Biochemist: The target is a nucleotidyltransferase family protein from Chlorobaculum, possibly a single domain of it: MEIPLDMLRTICKECSVRKLSIVGSIARGDEGPESDVDLLVEFKRQGSPLRQYMETKKRFEKLFHRKVDLIERSAMRNKRFEASVLQDEKVIYEA

The starting binder is a nanobody: QVQLQESGGGLVQPGGSLRLSCAASGTPANLRVAGWYRQAPGKERELVASIWGRILKLYAESVEGRFTISRDNVKNTLYLQMNSLKPEDTAMYYCRDLNTNSWGQGTQVTVSS

Predicted starting complex, target first:
Amino acid sequence: MEIPLDMLRTICKECSVRKLSIVGSIARGDEGPESDVDLLVEFKRQGSPLRQYMETKKRFEKLFHRKVDLIERSAMRNKRFEASVLQDEKVIYEA
Amino acid sequence: QVQLQESGGGLVQPGGSLRLSCAASGTPANLRVAGWYRQAPGKERELVASIWGRILKLYAESVEGRFTISRDNVKNTLYLQMNSLKPEDTAMYYCRDLNTNSWGQGTQVTVSS
């Protein structure tokens, strides 16, 4: 799939994303043809965090035409899981 | 140690085409997650196109429909096909392997009548 970066950047701006990264199998380049898109997100401070999260996930699922696993950076509590996620992290947007 | 060597730059007229190549050598270079960047004089380096395994390609809006990123896995080579070139495409073009965070030395593209 071919994605315009400006559409991705527009979603990030409208959803108050500070930093967005690709993680998981796509970031490693070892994905299958139906792999989900794993994204790591850091939001700017907002008044409705759950609504922001859900809207952002929906917008990216429409952009990528497939399921998105949206991981919020501040929600990671397990250090081993966090280290695994960060090892693969490739930043694609930063405000 | 990963080494990236760009080639294929040059002087071309507006509307013309060029194909850039980036050959990777050294282990573990494989260009499965990689991209092309460009920097014009006095401007910041910008992402032009990136390829993420087999299923995802990202393009800057300014080049969408005109440039195509691709990879030859056998030759371990990343390509940028540039069509319908414009004077504003003039820049130094760099290859990057995002897994190793390695950069090439760049190849100059100049679009001028």

How does it sit on the target?

Structural biologist: All structures and binding outcomes here are computed predictions, not measurements. Numbering runs sequentially along each chain, without an antibody scheme.

CDR2 makes most of the interface. Binder Ile55, Lys57 and Tyr59 form backbone hydrogen bonds along the target's N-terminal stretch, at Met1, Ile3 and Leu5. Binder Trp52, Leu56 and Leu58 meet a hydrophobic surface that includes target Ile3, Ile22, Ile26, Phe64 and Ile92. Binder Arg32 and Arg54 hydrogen-bond to a target loop at Gly29 and Glu31, while Asn99 in CDR3 hydrogen-bonds to target Lys90. This design is our initial parent sequence, and a variant replaces the parent only if predicted to bind better.

Biochemist: After Asn99 to Trp, how well does this binder bind?

Structural biologist: Probably far less well than before. Asparagine hydrogen-bonds to target Lys90, whereas the tryptophan variant cannot be placed reliably on the target. A bulky ring may be a poor substitute for that small polar group.

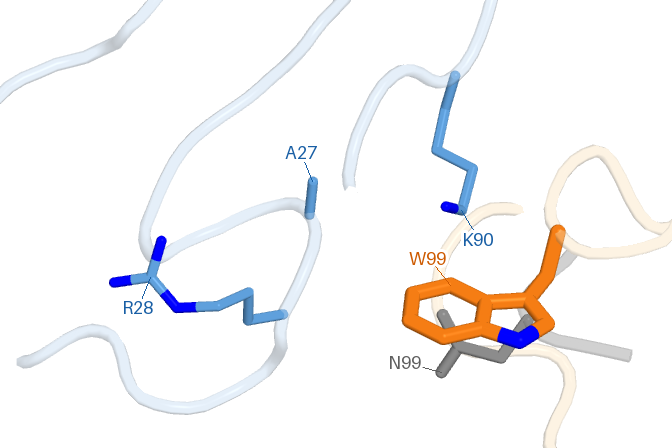
Binder Asn99 to Trp, with the old side chain gray, the new one orange, and target Ala27, Arg28 and Lys90 blue. These views use one predicted model apiece and draw its polar contacts as dashes; the text goes by what most predictions agree on, which may be fewer bonds.

Biochemist: Does Arg32 to Lys, together with Arg54 to Lys, reduce binding?

Structural biologist: No, it increases predicted binding, and both substitutions enter the parent sequence. In CDR1, Lys32 gives up the hydrogen bond to target Gly29 and only grazes the loop. Lys54 loses arginine's bond to the backbone of target Glu31, but keeps its own backbone bond and rests against that residue. These contacts do not readily explain the gain, and neither substitution can be credited alone.

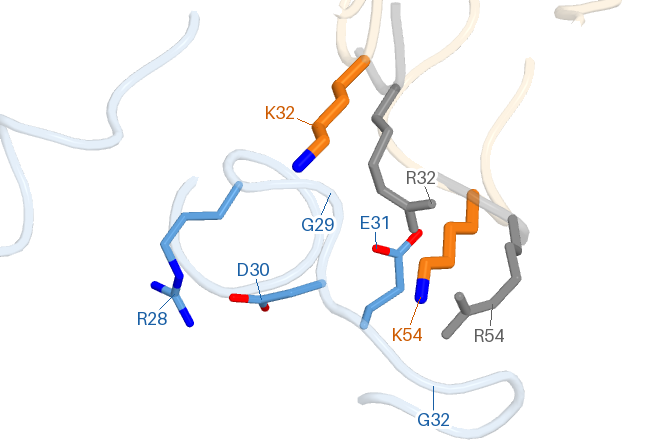
Binder Arg32 to Lys and Arg54 to Lys, with target Arg28 through Gly32.

Biochemist: What happens to binding when the binder carries Leu56 to Ile and Asn99 to Phe?

Structural biologist: Predicted binding deteriorates. Leu56 touches target Met1, Ile3, Ile26 and Phe64, while isoleucine retains only Met1 and Phe64. Phe99 lies against target Lys90 without the hydrogen bond. Either loss could be responsible.

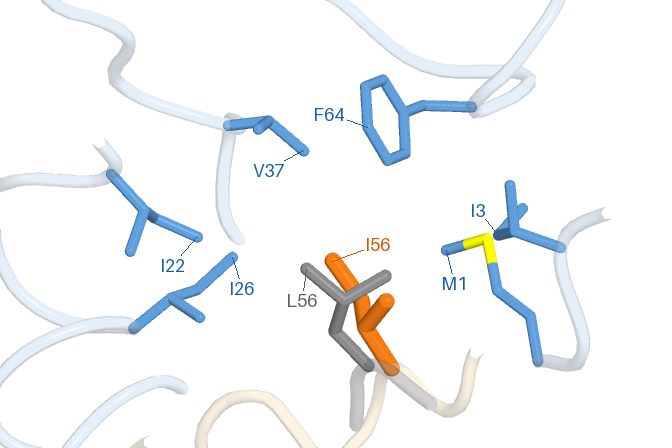
Binder Leu56 to Ile, with target Met1, Ile3, Ile26 and Phe64.

Biochemist: What's the binding outcome of Leu58 to Trp?

Structural biologist: A large predicted reduction. In the parent, Leu58 sits against target Ile3 and Ile92; with tryptophan, no dependable arrangement of the complex emerges. The indole is hydrophobic, but perhaps too large for this spot.

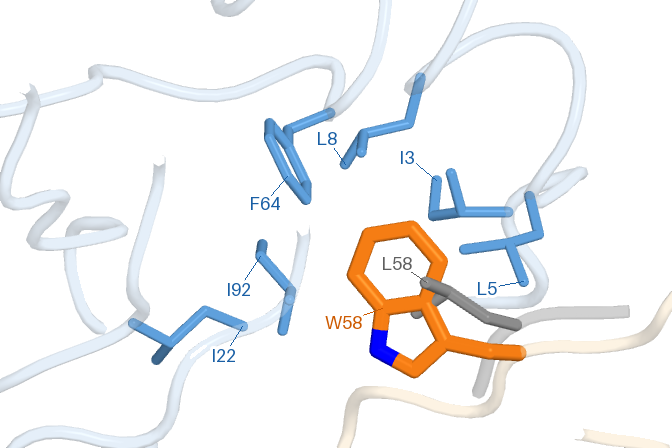
Binder Leu58 to Trp, with target Ile3, Leu5, Leu8 and Ile92.

Biochemist: If you tried Gly53 to Ala, what would you anticipate?

Structural biologist: A decline in predicted binding. This CDR2 glycine only skims target Ile26, Gly29 and Glu31. Alanine makes fuller contact with Gly29 and Glu31, but binder Lys54 and Ile55 lose packing against target Glu31 and Met1, respectively. Even a methyl group may disturb how the turn sits.

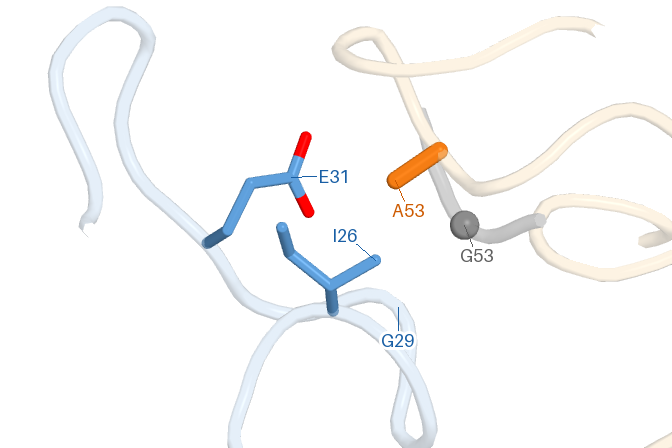
Binder Gly53 to Ala, with target Ile26, Gly29 and Glu31.

Biochemist: After Leu56 to Pro and Tyr59 to Phe, how well does it bind?

Structural biologist: Much less well, the prediction says, and its placement is uncertain. In the parent, Leu56 supplies hydrophobic contact and Tyr59 pairs its backbone with target Ile3 and Leu5. Proline could distort that paired stretch, although its effect cannot be separated from the loss of the tyrosine hydroxyl.

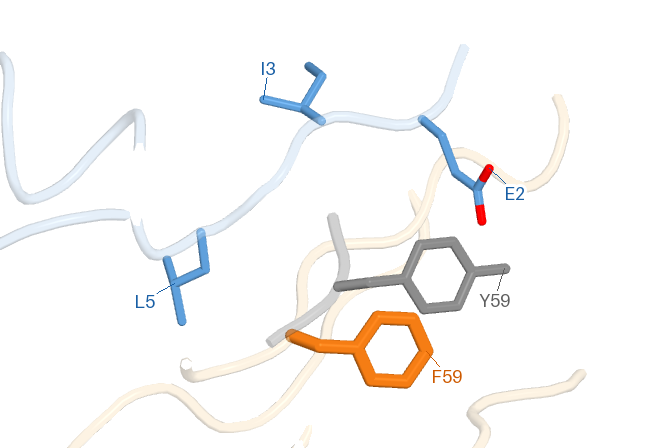
Binder Tyr59 to Phe, with target Glu2, Ile3 and Leu5.

Biochemist: Does Gly53 to Phe reduce binding?

Structural biologist: Yes, predicted binding falls sharply. Where glycine made little contact, the ring reaches target Ile26, Ala27 and Lys90. However, binder Lys54 loses its backbone bond to target Glu31, and binder Ile55 and Leu56 both lose target Ile26. As with alanine, the new contacts seem to come at the neighbours' expense.

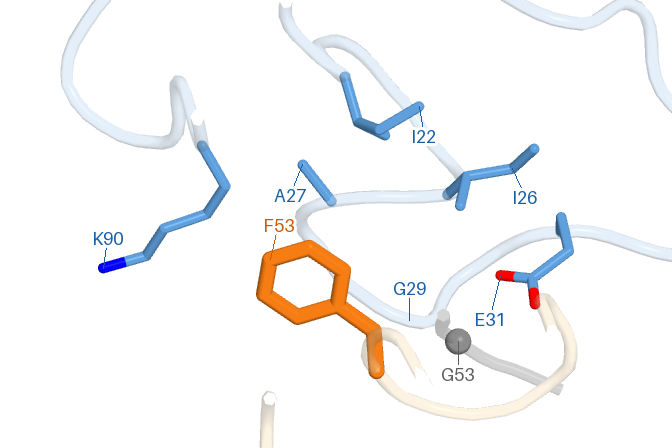
Binder Gly53 to Phe, with target Ile26, Ala27, Glu31 and Lys90.

Biochemist: What happens with Leu58 to Glu and Tyr59 to Glu?

Structural biologist: Binding is expected to deteriorate severely. The parent's contacts here, with target Glu2, Ile3, Leu5 and Ile92, give way to an unreliable model. Burying a carboxylate at position 58 would plausibly be costly, and another at 59 might repel target Glu2.

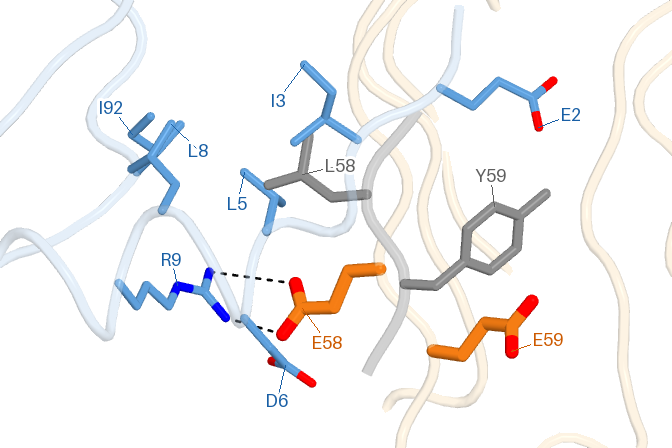
Binder Leu58 to Glu and Tyr59 to Glu, with target Glu2, Ile3, Leu5 and Ile92.

Biochemist: What's the outcome of Leu56 to Gln with Leu58 to Glu?

Structural biologist: A steep reduction in predicted binding, with no well-defined complex. Both leucines cover the hydrophobic surface around target Ile3. Polar replacements would presumably shed water there without finding compensating partners.

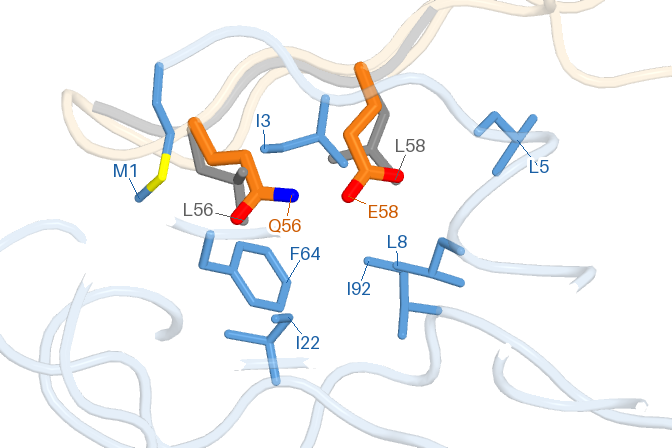
Binder Leu56 to Gln and Leu58 to Glu, laid onto the parent's pose, with target Met1, Ile3, Phe64 and Ile92.

Biochemist: What would you anticipate from Asn99 to Tyr?

Structural biologist: A large decline in modelled binding. Tyrosine still touches target Lys90, but the hydrogen bond disappears, and binder Leu56 loses target Ile26. Together with the other aromatic substitutions here, this suggests that a ring cannot replace the polar interaction.

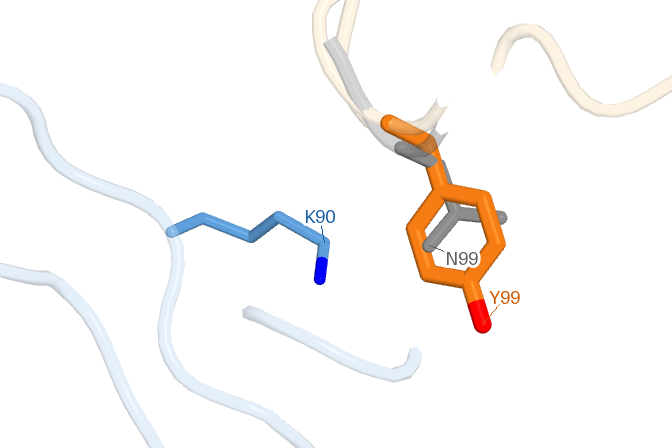
Binder Asn99 to Tyr, with target Lys90.

Biochemist: After Gly53 to Asp and Ile55 to Thr, how well does it bind?

Structural biologist: It is predicted to bind far less well. Asp53 meets target Gly29 and brings a negative charge close to target Glu31. Thr55 keeps the backbone pairing with target Met1 and hydrogen-bonds to Glu31, but loses isoleucine's packing against both. Repulsion and poorer packing may each contribute.

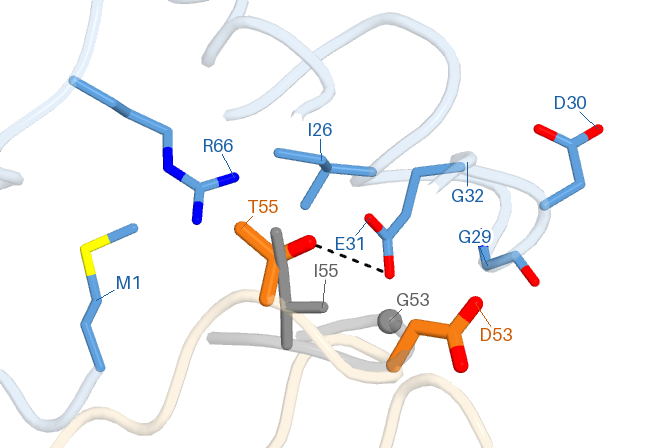
Binder Gly53 to Asp and Ile55 to Thr, with target Met1, Ile26, Gly29 and Glu31.

Biochemist: Does Lys32 to Pro with Asn99 to Lys reduce binding?

Structural biologist: Yes, it is predicted to. Proline, like Lys32, only brushes target Arg28 and Gly29. Lys99 stays against target Lys90 but loses the hydrogen bond, which a positively charged amine cannot accept. That may explain the decline, though proline could also affect CDR1.

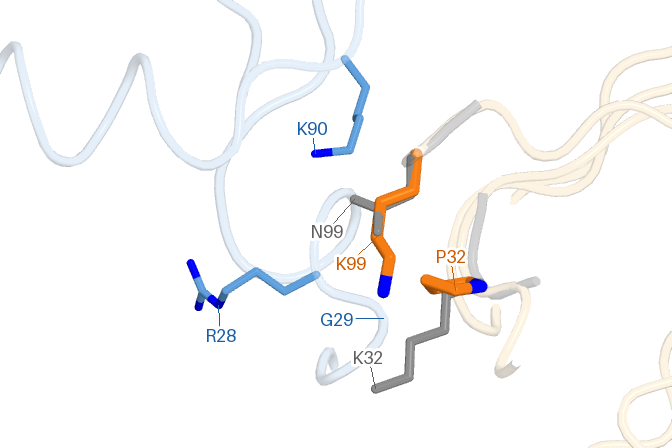
Binder Lys32 to Pro and Asn99 to Lys, with target Arg28, Gly29 and Lys90.

Biochemist: What happens when the binder carries Leu58 to Ile?

Structural biologist: Predicted binding improves, so Ile58 joins Lys32 and Lys54 in the parent sequence. Isoleucine keeps leucine's contacts with target Ile3 and Ile92 and adds Leu5. Moving the branch point seems to fit this surface better without adding bulk or polarity.

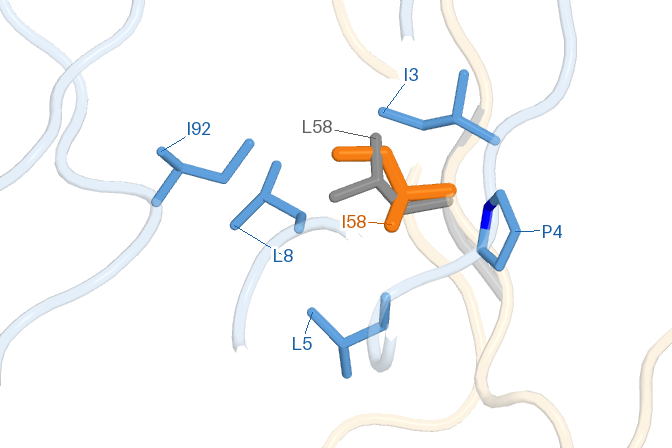
Binder Leu58 to Ile, with target Ile3, Leu5 and Ile92.

Biochemist: What's the outcome of Lys32 to Arg with Lys57 to Arg?

Structural biologist: No meaningful shift in the prediction, so the parent stays. Arg32 regains the hydrogen bond to the backbone of target Gly29. Arg57 loses contact with target Glu2 but preserves the pairing with Met1 and Ile3, which uses main-chain atoms that either residue can supply.

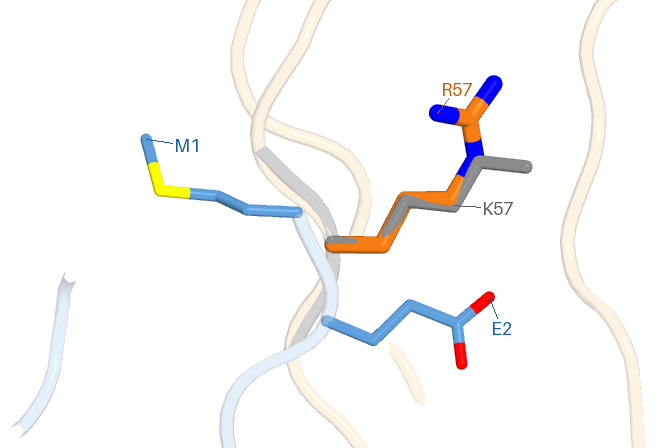
Binder Lys57 to Arg, with target Met1 and Glu2.

Biochemist: If you tried Ile55 to His, what would you anticipate?

Structural biologist: Essentially no change in predicted binding, and it is not carried forward. Histidine keeps the backbone bonds to target Met1 and Glu31, while exchanging packing against Met1 and Ile26 for Gly32 and Pro33 in the target loop. The trade appears roughly even.

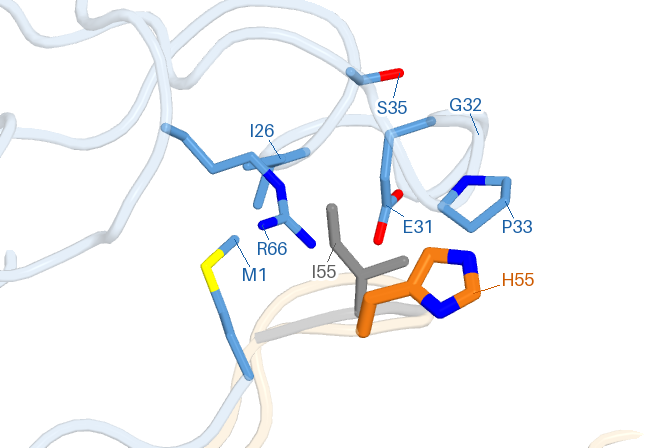
Binder Ile55 to His, with target Met1, Ile26, Glu31, Gly32 and Pro33.

Biochemist: After Trp52 to Lys and Ile58 to Met, how well does it bind?

Structural biologist: Far less well, by prediction, with no trustworthy placement. In the parent, Trp52 lies against target Ile22, Lys90 and Ile92, and Ile58 against Ile3, Leu5 and Ile92. Lysine would bring positive charge to a largely hydrophobic patch beside target Lys90, and flexible methionine may fit less snugly. Their separate effects are unknown.

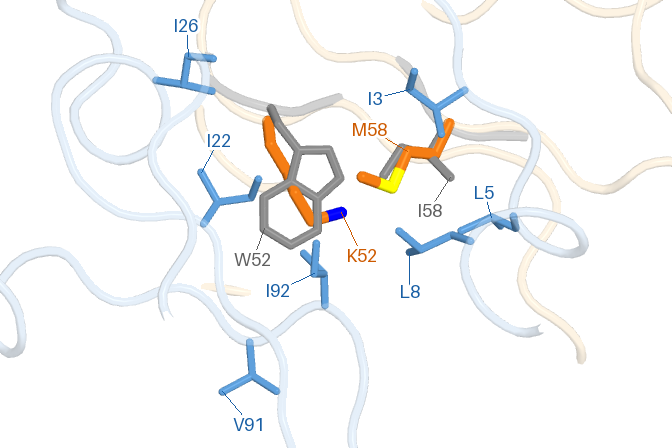
Binder Trp52 to Lys and Ile58 to Met, with target Ile3, Leu5, Ile22 and Ile92.

Biochemist: Does Ile55 to His with Leu98 to Ile reduce binding?

Structural biologist: No, predicted binding holds, and the parent is unchanged. His55 again keeps its backbone bonds and leans toward target Gly32 and Pro33. In CDR3, Leu98 scarcely reaches target Lys90 and isoleucine has no consistent target contact, so there is apparently little to lose.

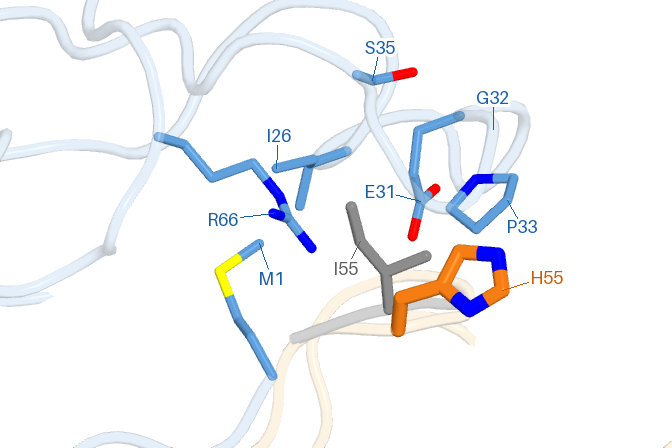
Binder Ile55 to His, with target Met1, Glu31, Gly32 and Pro33.

Biochemist: What happens with Trp52 to Tyr and Asn99 to Asp?

Structural biologist: Binding is expected to stay level, so neither is adopted. Tyr52 retains target Ile22 and Lys90 and exchanges Ile92 for Ile26. Asp99 forms a salt bridge with target Lys90 in place of asparagine's hydrogen bond. Both preserve the general chemistry of their sites, although a gain at one could mask a loss at the other.

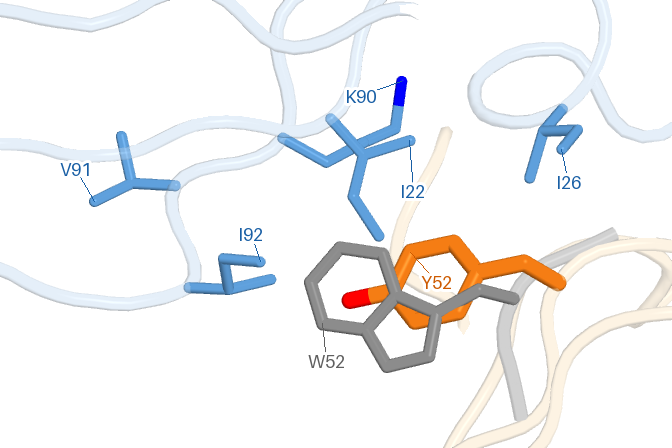
Binder Trp52 to Tyr, with target Ile22, Ile26, Lys90 and Ile92.

Biochemist: Which design comes out best overall?

Structural biologist: The one carrying Arg32 to Lys, Arg54 to Lys and Leu58 to Ile. It is predicted to bind far better than the starting design, and its interface is modelled with confidence. Its sequence is: QVQLQESGGGLVQPGGSLRLSCAASGTPANLKVAGWYRQAPGKERELVASIWGKILKIYAESVEGRFTISRDNVKNTLYLQMNSLKPEDTAMYYCRDLNTNSWGQGTQVTVSS

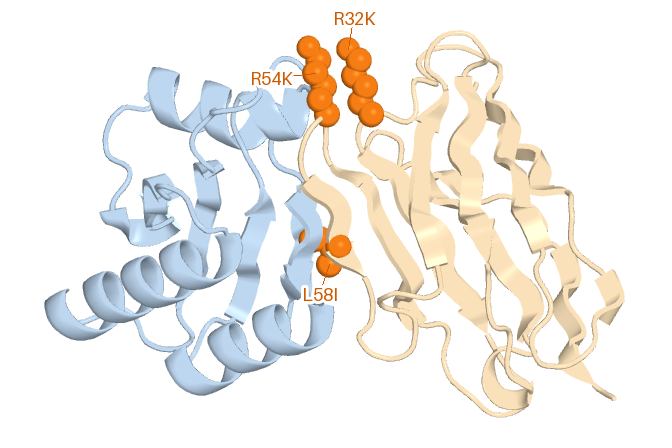
The whole final complex, with the target pale blue, the binder pale orange, and binder Lys32, Lys54 and Ile58 as orange spheres.

Biochemist: So what does this target want from a binder?

Structural biologist: The predictions favor a CDR2 that pairs its backbone with the target's N-terminal stretch through binder positions 55, 57 and 59. Some side-chain variation, such as His55 or Arg57, appears tolerated while that pairing holds. Against the hydrophobic surface, they favor an aromatic residue at binder position 52, leucine at 56 and isoleucine at 58. Glycine is preferred at 53, and position 99 suits a small hydrogen-bond acceptor for target Lys90, either asparagine or possibly aspartate. Lysines at 32 and 54 are favored as a pair, for reasons the contacts leave unclear.

The predictions argue against adding a side chain at 53, a bulky ring at 58 or an aromatic residue at 99. From combined substitutions, and so less certainly, they also disfavor lysine at 52 or 99, proline or glutamine at 56, and glutamate at 58 or 59. Extra contact seems worthwhile only when it leaves the neighbouring packing and hydrogen bonds intact.